# A helical minibinder against the dehydrogenase YdfG

The target was YdfG, an NADP-dependent 3-hydroxy acid dehydrogenase from Fusobacteriaceae.

Target sequence: MKNALITGATSGIGASFARRLGKEKYNLYITGRRVEIIEKLACDLRKKYNIKVTVMLVDFTLPQEVDNFLKKIEMIPFDFLINNVGFGHKKKFFDDTYKKQNEMIEAHIISFCKITHLVSKNMIDNKRGNIINVSSLAGFSPTSFNHLYSATKSFIITFTESLHLELSSFGIRVQVLCPGFTRSDFHNSLDIKEKTFKNRGLIRWMDPDKVTTLSLKSLNKKGGLYIPGLSNKIIYIIVKILPKRLYYFLAKKIKI

Starting binder: DYEEILALLVAAMYELYEEGLIDEEDEDEFLDLLEELYEAFSASGDDDNAQIAKALYEKVKERR

Predicted structure:
């Protein structure tokens, strides 16, 4: 019996991974905060793939809810972990309350580390498992009004690459997935309508199903850093090779 | 300017190839972009960058 834990499963990449792993006959443990959306996803997955789907409502910005969640899953042997909890919050540094900034640290870093630590223990004992930690291209490219998002996503990249190096000797496949712009159903919360998903030069919006298909294909071949899409790979290299003075100059001109 | 942007792009594509970051799924798009760069550099008389684009194209095509 194969078990998978998918955090942040309610839309976009998380929901797409749930469909992909459901098709592979994993029994799913999916988390989210939006009750109607996650229960509908669970119902659809159970019907389509004839699998067990366990819904767990957790706010990963709240330490007590995370601790309760960890107790509920501590005895479950997972064969696949997808860490996908994340949110953006683009504001000037002083316009954002510290409470809001702390929530990003709690979800992107503290909860992420606790879940990964707990779940990987069983994978190490069994000498098998798969871990995909969803970061972002933004983890390589600091921009204005994005200080904690970029910083926490950079944390996930470095942390996950270190885990890849350490856990590969136990037969565990580990990937940090760094997508660029990806279409999602967060339109109402971010005031982004579907018609605003336009490709603009190297900025190319990808379908979540394409992202997750490429991610899983890459994980089966190798672990480590994966950037889906040629244009995103080009952006990554350009950011990497630019001198810092030129990067800062260009980043100020772009403003986003 | 436009020609400097194209030169940066071919340098970035060369670095992607050297770092082994080009997937099987990227190859057709990568080759198409190299053809466009080769034609643009040839039209502007930038023989050095045209030859870089051509050589990279052949390297990717040979590993297929």
């Amino acid at each position: 019996m194969k078990n998978a834990l998918i955090t942040g499963a309610t839309s976009g990449i998380g929901a797409s991974f749930a469909r992909r792993l459901g098709k592979e006959k994993y029994n799913l443990y999916i988390t989210g905060r939006r009750v109607e959306i996650i229960e509908k996803l669970a119902c659809d997955l159970r019907k389509k793939y004839n699998i067990k789907v366990t819904v767990m409502l957790v706010d990963f910005t709240l330490p007590q809810e995370v601790d309760n969640f960890l107790k509920k899953i501590e005895m479950i042997p997972f064969d696949f972990l997808i860490n996908n909890v994340g949110f953006g919050h683009k504001k000037k540094f002083f316009d954002d309350t510290y409470k809001k900034q702390n929530e990003m640290i709690e979800a992107h870093i503290i909860s992420f580390c606790k879940i990964t630590h707990l779940v990987s223990k069983n994978m190490i004992d069994n000498k098998r498992g798969n871990i995909i930690n969803v970061s972002s291209l933004a983890g390589f490219s600091p921009t204005s009004f994005n200080h904690l998002y970029s910083a926490t996503k950079s944390f996930i990249i470095t942390f996950t690459e270190s885990l890849h190096l350490e856990l590969s000797s136990f037969g565990i496949r580990v990937q940090v997935l760094c997508p660029g712009f990806t279409r999602s159903d967060f339109h109402n919360s971010l005031d982004i309508k579907e018609k605003t998903f336009k490709n603009r030069g190297l900025i190319r919006w990808m379908d979540p199903d394409k992202v997750t298909t490429l991610s899983l294909k890459s994980l089966n071949k190798k672990g480590g850093l994966y950037i889906p899409g040629l244009s995103n790979k080009i952006i990554y290299i350009i950011v990497k090779i630019l001198p810092k003075r030129l990067y800062y100059f260009l980043a100020k001109k772009i403003k986003i | 300017d436009y020609e400097e942007i194209l030169a940066l792009l071919v340098a970035a594509m060369y670095e992607l190839y050297e770092e082994g970051l080009i997937d099987e799924e990227d190859e057709d798009e990568f080759l198409d972009l190299l053809e466009e760069l080769y034609e643009a550099f040839s039209a502007s008389g930038d023989d050095d960058n045209a030859q870089i684009a051509k050589a990279l194209y052949e390297k990717v095509k040979e590993r297929r």

All structures and outcomes here came from computer prediction, with nothing measured in the laboratory.

The 64-residue binder sat against the target's C-terminal region, so residues numbered above 64 below always belong to the target. On helix 1, L8, L9, A12 and L16 covered a hydrophobic patch formed by target I234, I237 and I238. The following loop and helix 2 presented acidic side chains to target lysines, including K217 and K233. Each mutant was built on the best design so far and compared with it.

## The acidic loop and the start of helix 2

D23I had a strongly negative predicted effect. Binder D23 had formed a hydrogen bond with target Y226 and a salt bridge with K233, and isoleucine can make neither. The mutant could not be placed reliably on the target, which suggested that these polar contacts helped to position the binder.

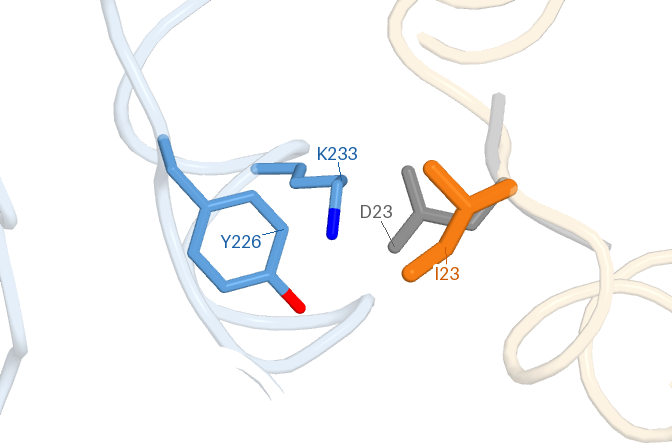
D23I beside target Y226 and K233, with the old side chain in gray, the new one in orange and target residues in blue. Each close-up shows one of several predicted models, with close polar atoms joined by dashes; the text follows the consensus of the predictions, so the two can differ.

D23W+D26E+E29M came out far behind in the prediction. Again the binding mode was uncertain. Binder D26 had paired with target K233, and both D26 and E29 had rested on L230. Losing D23 was a plausible cause, although the other mutations may have contributed. The starting design stayed in place.

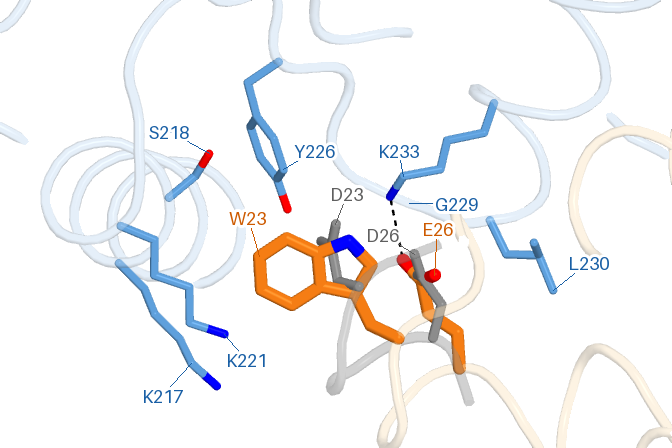
D23W and D26E among target residues including Y226, L230 and K233.

## The edges of the hydrophobic patch

A11R was expected to enhance affinity. The alanine had made no lasting contact, whereas arginine reached target I241. Despite its charged tip, arginine has a long hydrocarbon stem that can lie against a nonpolar side chain, and this probably extended the interface. A11R was carried forward.

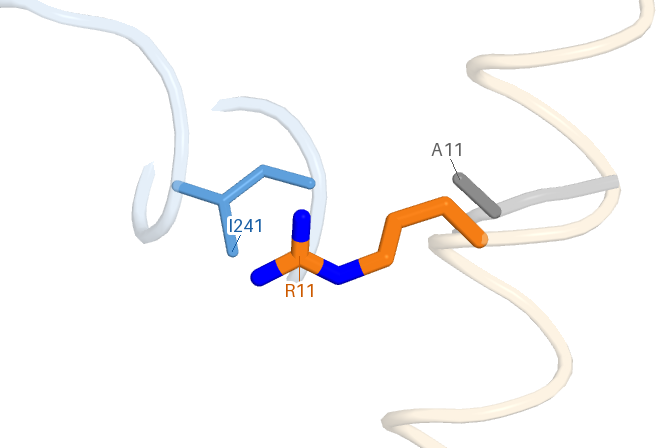
A11R next to target I241.

For D1S+I5F+L21M+K61E, the predicted effect was positive. Binder L21 had touched target Y236, and the longer, more flexible methionine lay against K233 as well. Positions 1, 5 and 61 made no consistent contact before or after, and the salt bridge from binder E19 to target K240 disappeared. M21 offered the most visible explanation, but its share was not isolated. All four mutations were kept.

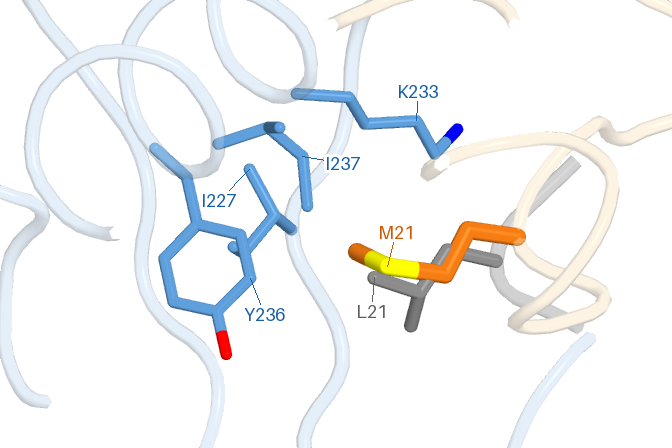
L21M with target I227, K233, Y236 and I237.

## The target surface around R200

E3K+L6D+L33Y came out ahead in the prediction. Binder L33 had only grazed target I234. Tyrosine fitted against L202, L230 and I234, and hydrogen-bonded to the backbone of G201, a sensible match for a greasy site with an exposed backbone group. D6 formed a salt bridge with target R200 where leucine had made no stable contact, while position 3 stayed out of the interface.

Nearby, binder Y2 gained a hydrogen bond to target N199, and F5 now lay on T196 and R200. The binder had apparently acquired a further foothold, though no single mutation could be credited. This mutant became the best design so far.

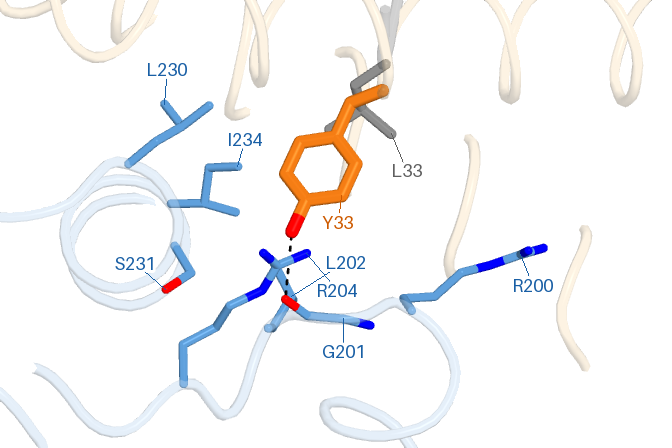
L33Y among target residues including G201, L202, L230 and I234.

## The binder's outer surface and helix 1

D48A left predicted affinity essentially unchanged. Neither side chain at this helix 3 position engaged the target. Binder F5 lost its contact with target I238 at no evident cost, and the mutation was not retained.

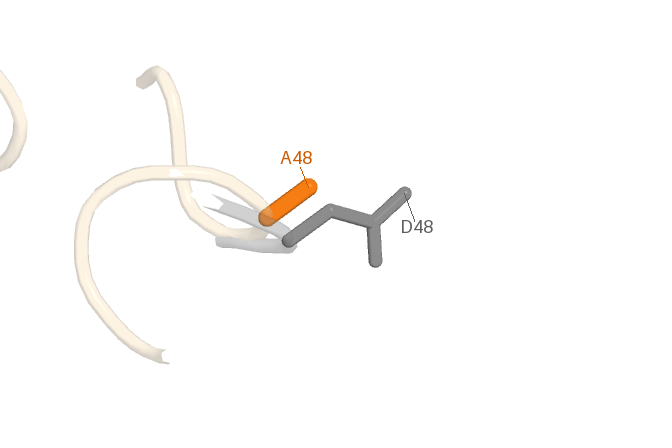
D48A, with no target residue near enough to be drawn.

Y2E+V10L+R11E+E15N came out about level in the prediction. Binder E2 merely brushed target R200, giving up the tyrosine's hydrogen bond to N199. E11 and N15 still lay on target I241 and I237, respectively, suggesting that reach mattered more than charge there, and position 10 remained out of contact. Binder Y33 exchanged its hydrogen bond to target G201 for one to R204. Gains and losses may have cancelled, and the mutant was set aside.

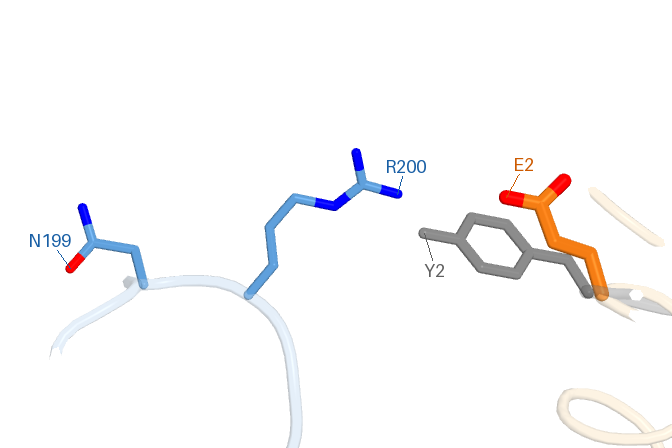
Y2E near target N199 and R200.

The predicted effect of E4A was neutral. Position 4 had no regular contact with either side chain. Neighbouring F5 slipped off target T196 and I238, so those particular contacts seemed dispensable. E4 was kept.

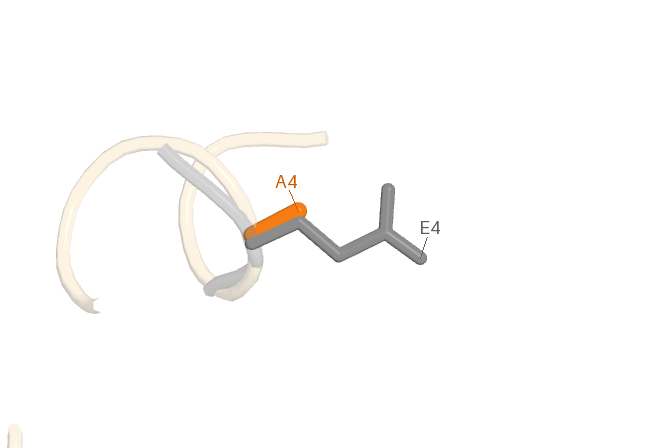
E4A, shown without target residues because none lies close enough.

A12M was expected to reduce affinity sharply. The alanine had sat against target I237, and methionine touched I238 and I241 too. However, binder L8 lost its hold on both of those residues, and R11 lost I241. The larger side chain probably crowded out its neighbours, showing why extra contact at one position need not improve a whole interface. A12 stayed.

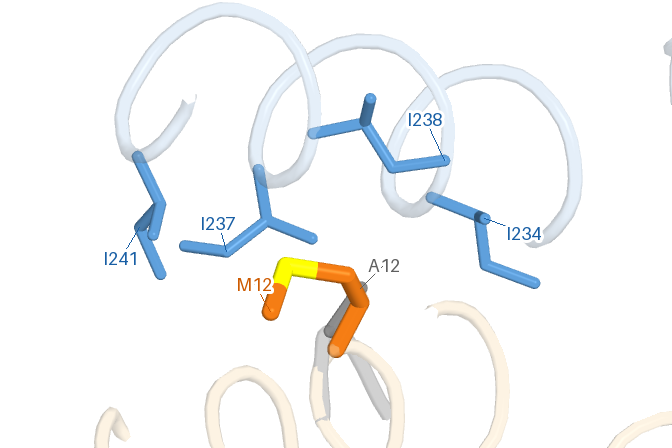
A12M facing target I234, I237, I238 and I241.

## Helix 2 and the neighbouring contacts

L16I+D23S+Y33M fell far behind in the prediction and was dropped. Binder I16 kept the leucine's partners, target K233, I234 and I237. S23, however, lost the hydrogen bond to Y226 and the salt bridge to K233, while M33 held only I234. Weakening these separate anchors together was the likeliest explanation.

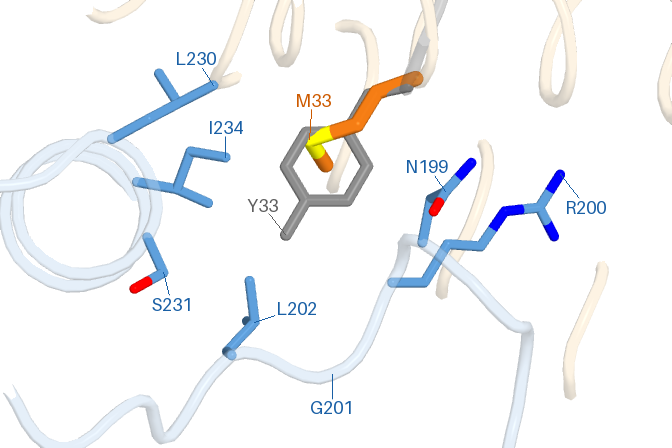
Y33M with target residues including G201, L202, L230 and I234.

Y2Q+E25H+Y33F+S44M had a negative predicted effect and was also discarded. Binder Q2 lost the hydrogen bond to target N199, and H25 stayed on L214 but gave up the salt bridge to K217. Lacking a hydroxyl, F33 could not bond to G201, and it lay against R200 and I234 instead of spanning L202 and L230. Position 44 never engaged the target. Any of these losses could have contributed.

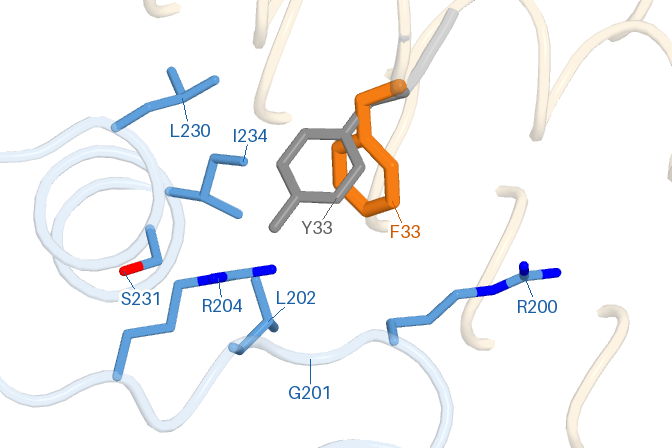
Y33F with target residues including R200, G201, L202 and I234.

R11L+E25R+D26E was expected to reduce affinity, so it was not kept. Binder L11 still touched target I241, and E26 preserved the aspartate's contacts with L230 and K233. R25 replaced a salt bridge with a positive charge close to target K217. Repulsion was the natural suspect, although binder L9 and L16 also lost contact with target I234.

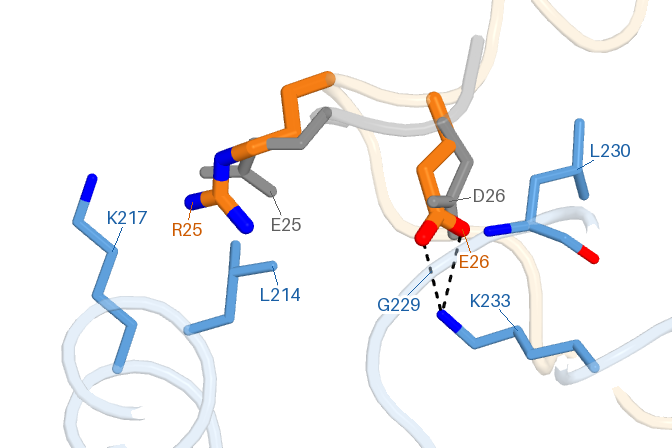
D26E and E25R with target L214, K217, G229, L230 and K233.

## Contacts across both helices

The predicted effect of F5Y+D26N+Y33G was strongly negative. Binder F5 had nestled among target T196, F197, R200, L202 and I238, but tyrosine engaged only R200, including a hydrogen bond to its backbone. Uncharged N26 lost the K233 salt bridge and the hydrogen bond to the L230 backbone. Glycine removed the ring at position 33 and also tends to destabilize helices. The binder shifted on the target, and the mutant was rejected.

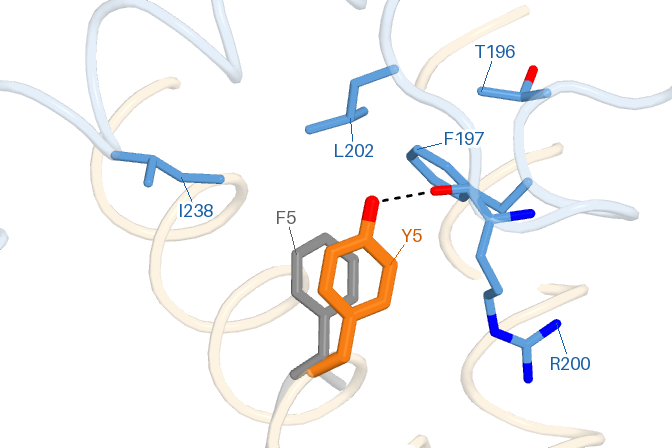
F5Y among target T196, F197, R200, L202 and I238.

D6E+E24M+Y33F came out behind in the prediction and was not carried forward. Despite keeping its charge, binder E6 no longer paired with target R200, suggesting that side-chain length mattered. M24 lost the salt bridge to K217, and F33 retained only I234. Phenylalanine had again failed to reproduce the tyrosine's contacts, though it was never tested alone.

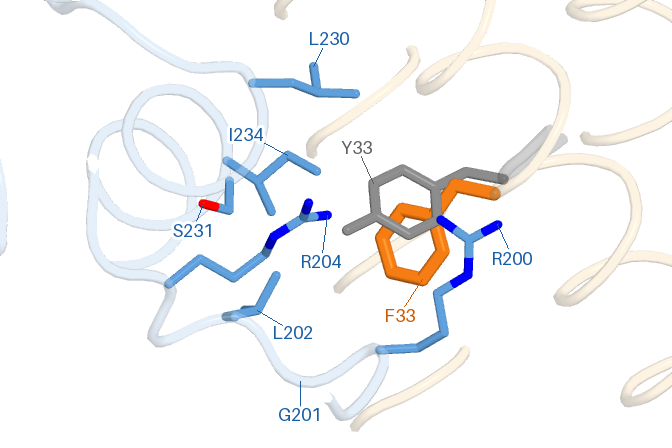
Y33F beside target residues including G201, L202, L230 and I234.

D6E+A12E+L16R+D26S was expected to weaken binding greatly. Binder E12 brought a charge against target I237 and I241, while R16 lost the leucine's contacts with K233 and I234 and approached the like charge of K240. E6 again missed R200, and S26 scarcely reached L230. The binder moved, plausibly because both its hydrophobic face and its salt bridges had been disrupted. This mutant was dropped too.

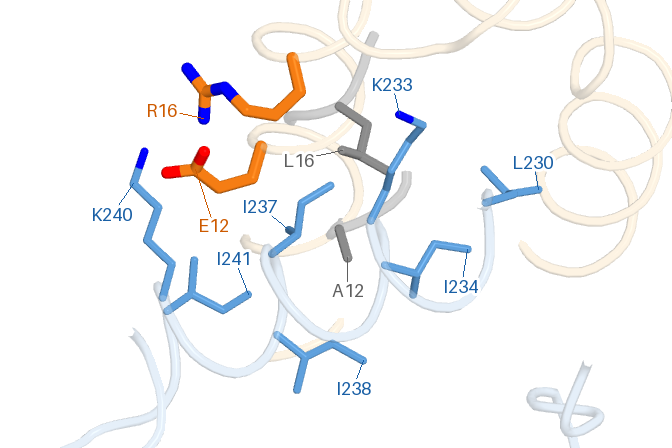
L16R and A12E facing target residues including K233, I237, K240 and I241.

## What this target wants from a binder

The best design overall carried D1S+E3K+I5F+L6D+A11R+L21M+L33Y+K61E. It came out far ahead of the start in the prediction, with a confidently modelled interface.

Final binder: SYKEFDALLVRAMYELYEEGMIDEEDEDEFLDYLEELYEAFSASGDDDNAQIAKALYEKVEERR

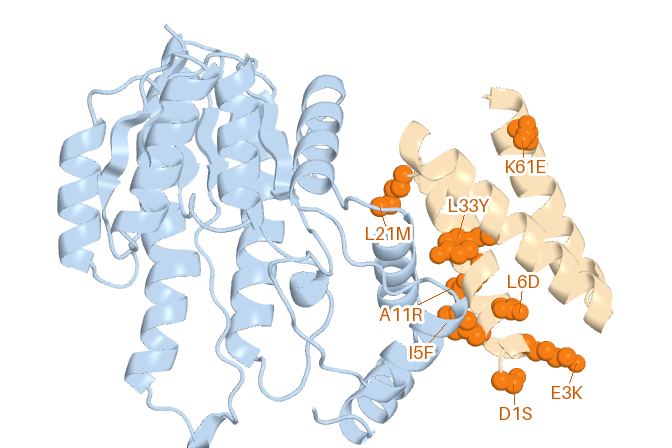
The final complex, with the target in pale blue, the binder in pale orange and side chains that differ from the start as orange spheres.

The predictions favored a nonpolar face against target I234, I237, I238 and I241, built from binder L8, L9, L16 and a small A12. At its edges, they favored a side chain long enough to reach I241 from position 11, with M21 lying on Y236. Around target R200 and L202, the preferred combination was F5, D6 and Y33, the tyrosine supplying both a ring and a hydroxyl.

They also favored acidic residues facing the target's lysines: D23 and D26 toward K233, and E24 and E25 toward K217. Positions 4 and 48 tolerated alanine. The changes to avoid, judged partly from combined mutations, were replacing D23, enlarging A12, putting charge into the hydrophobic centre, placing a positive residue beside target K217, and giving up the tyrosine at position 33.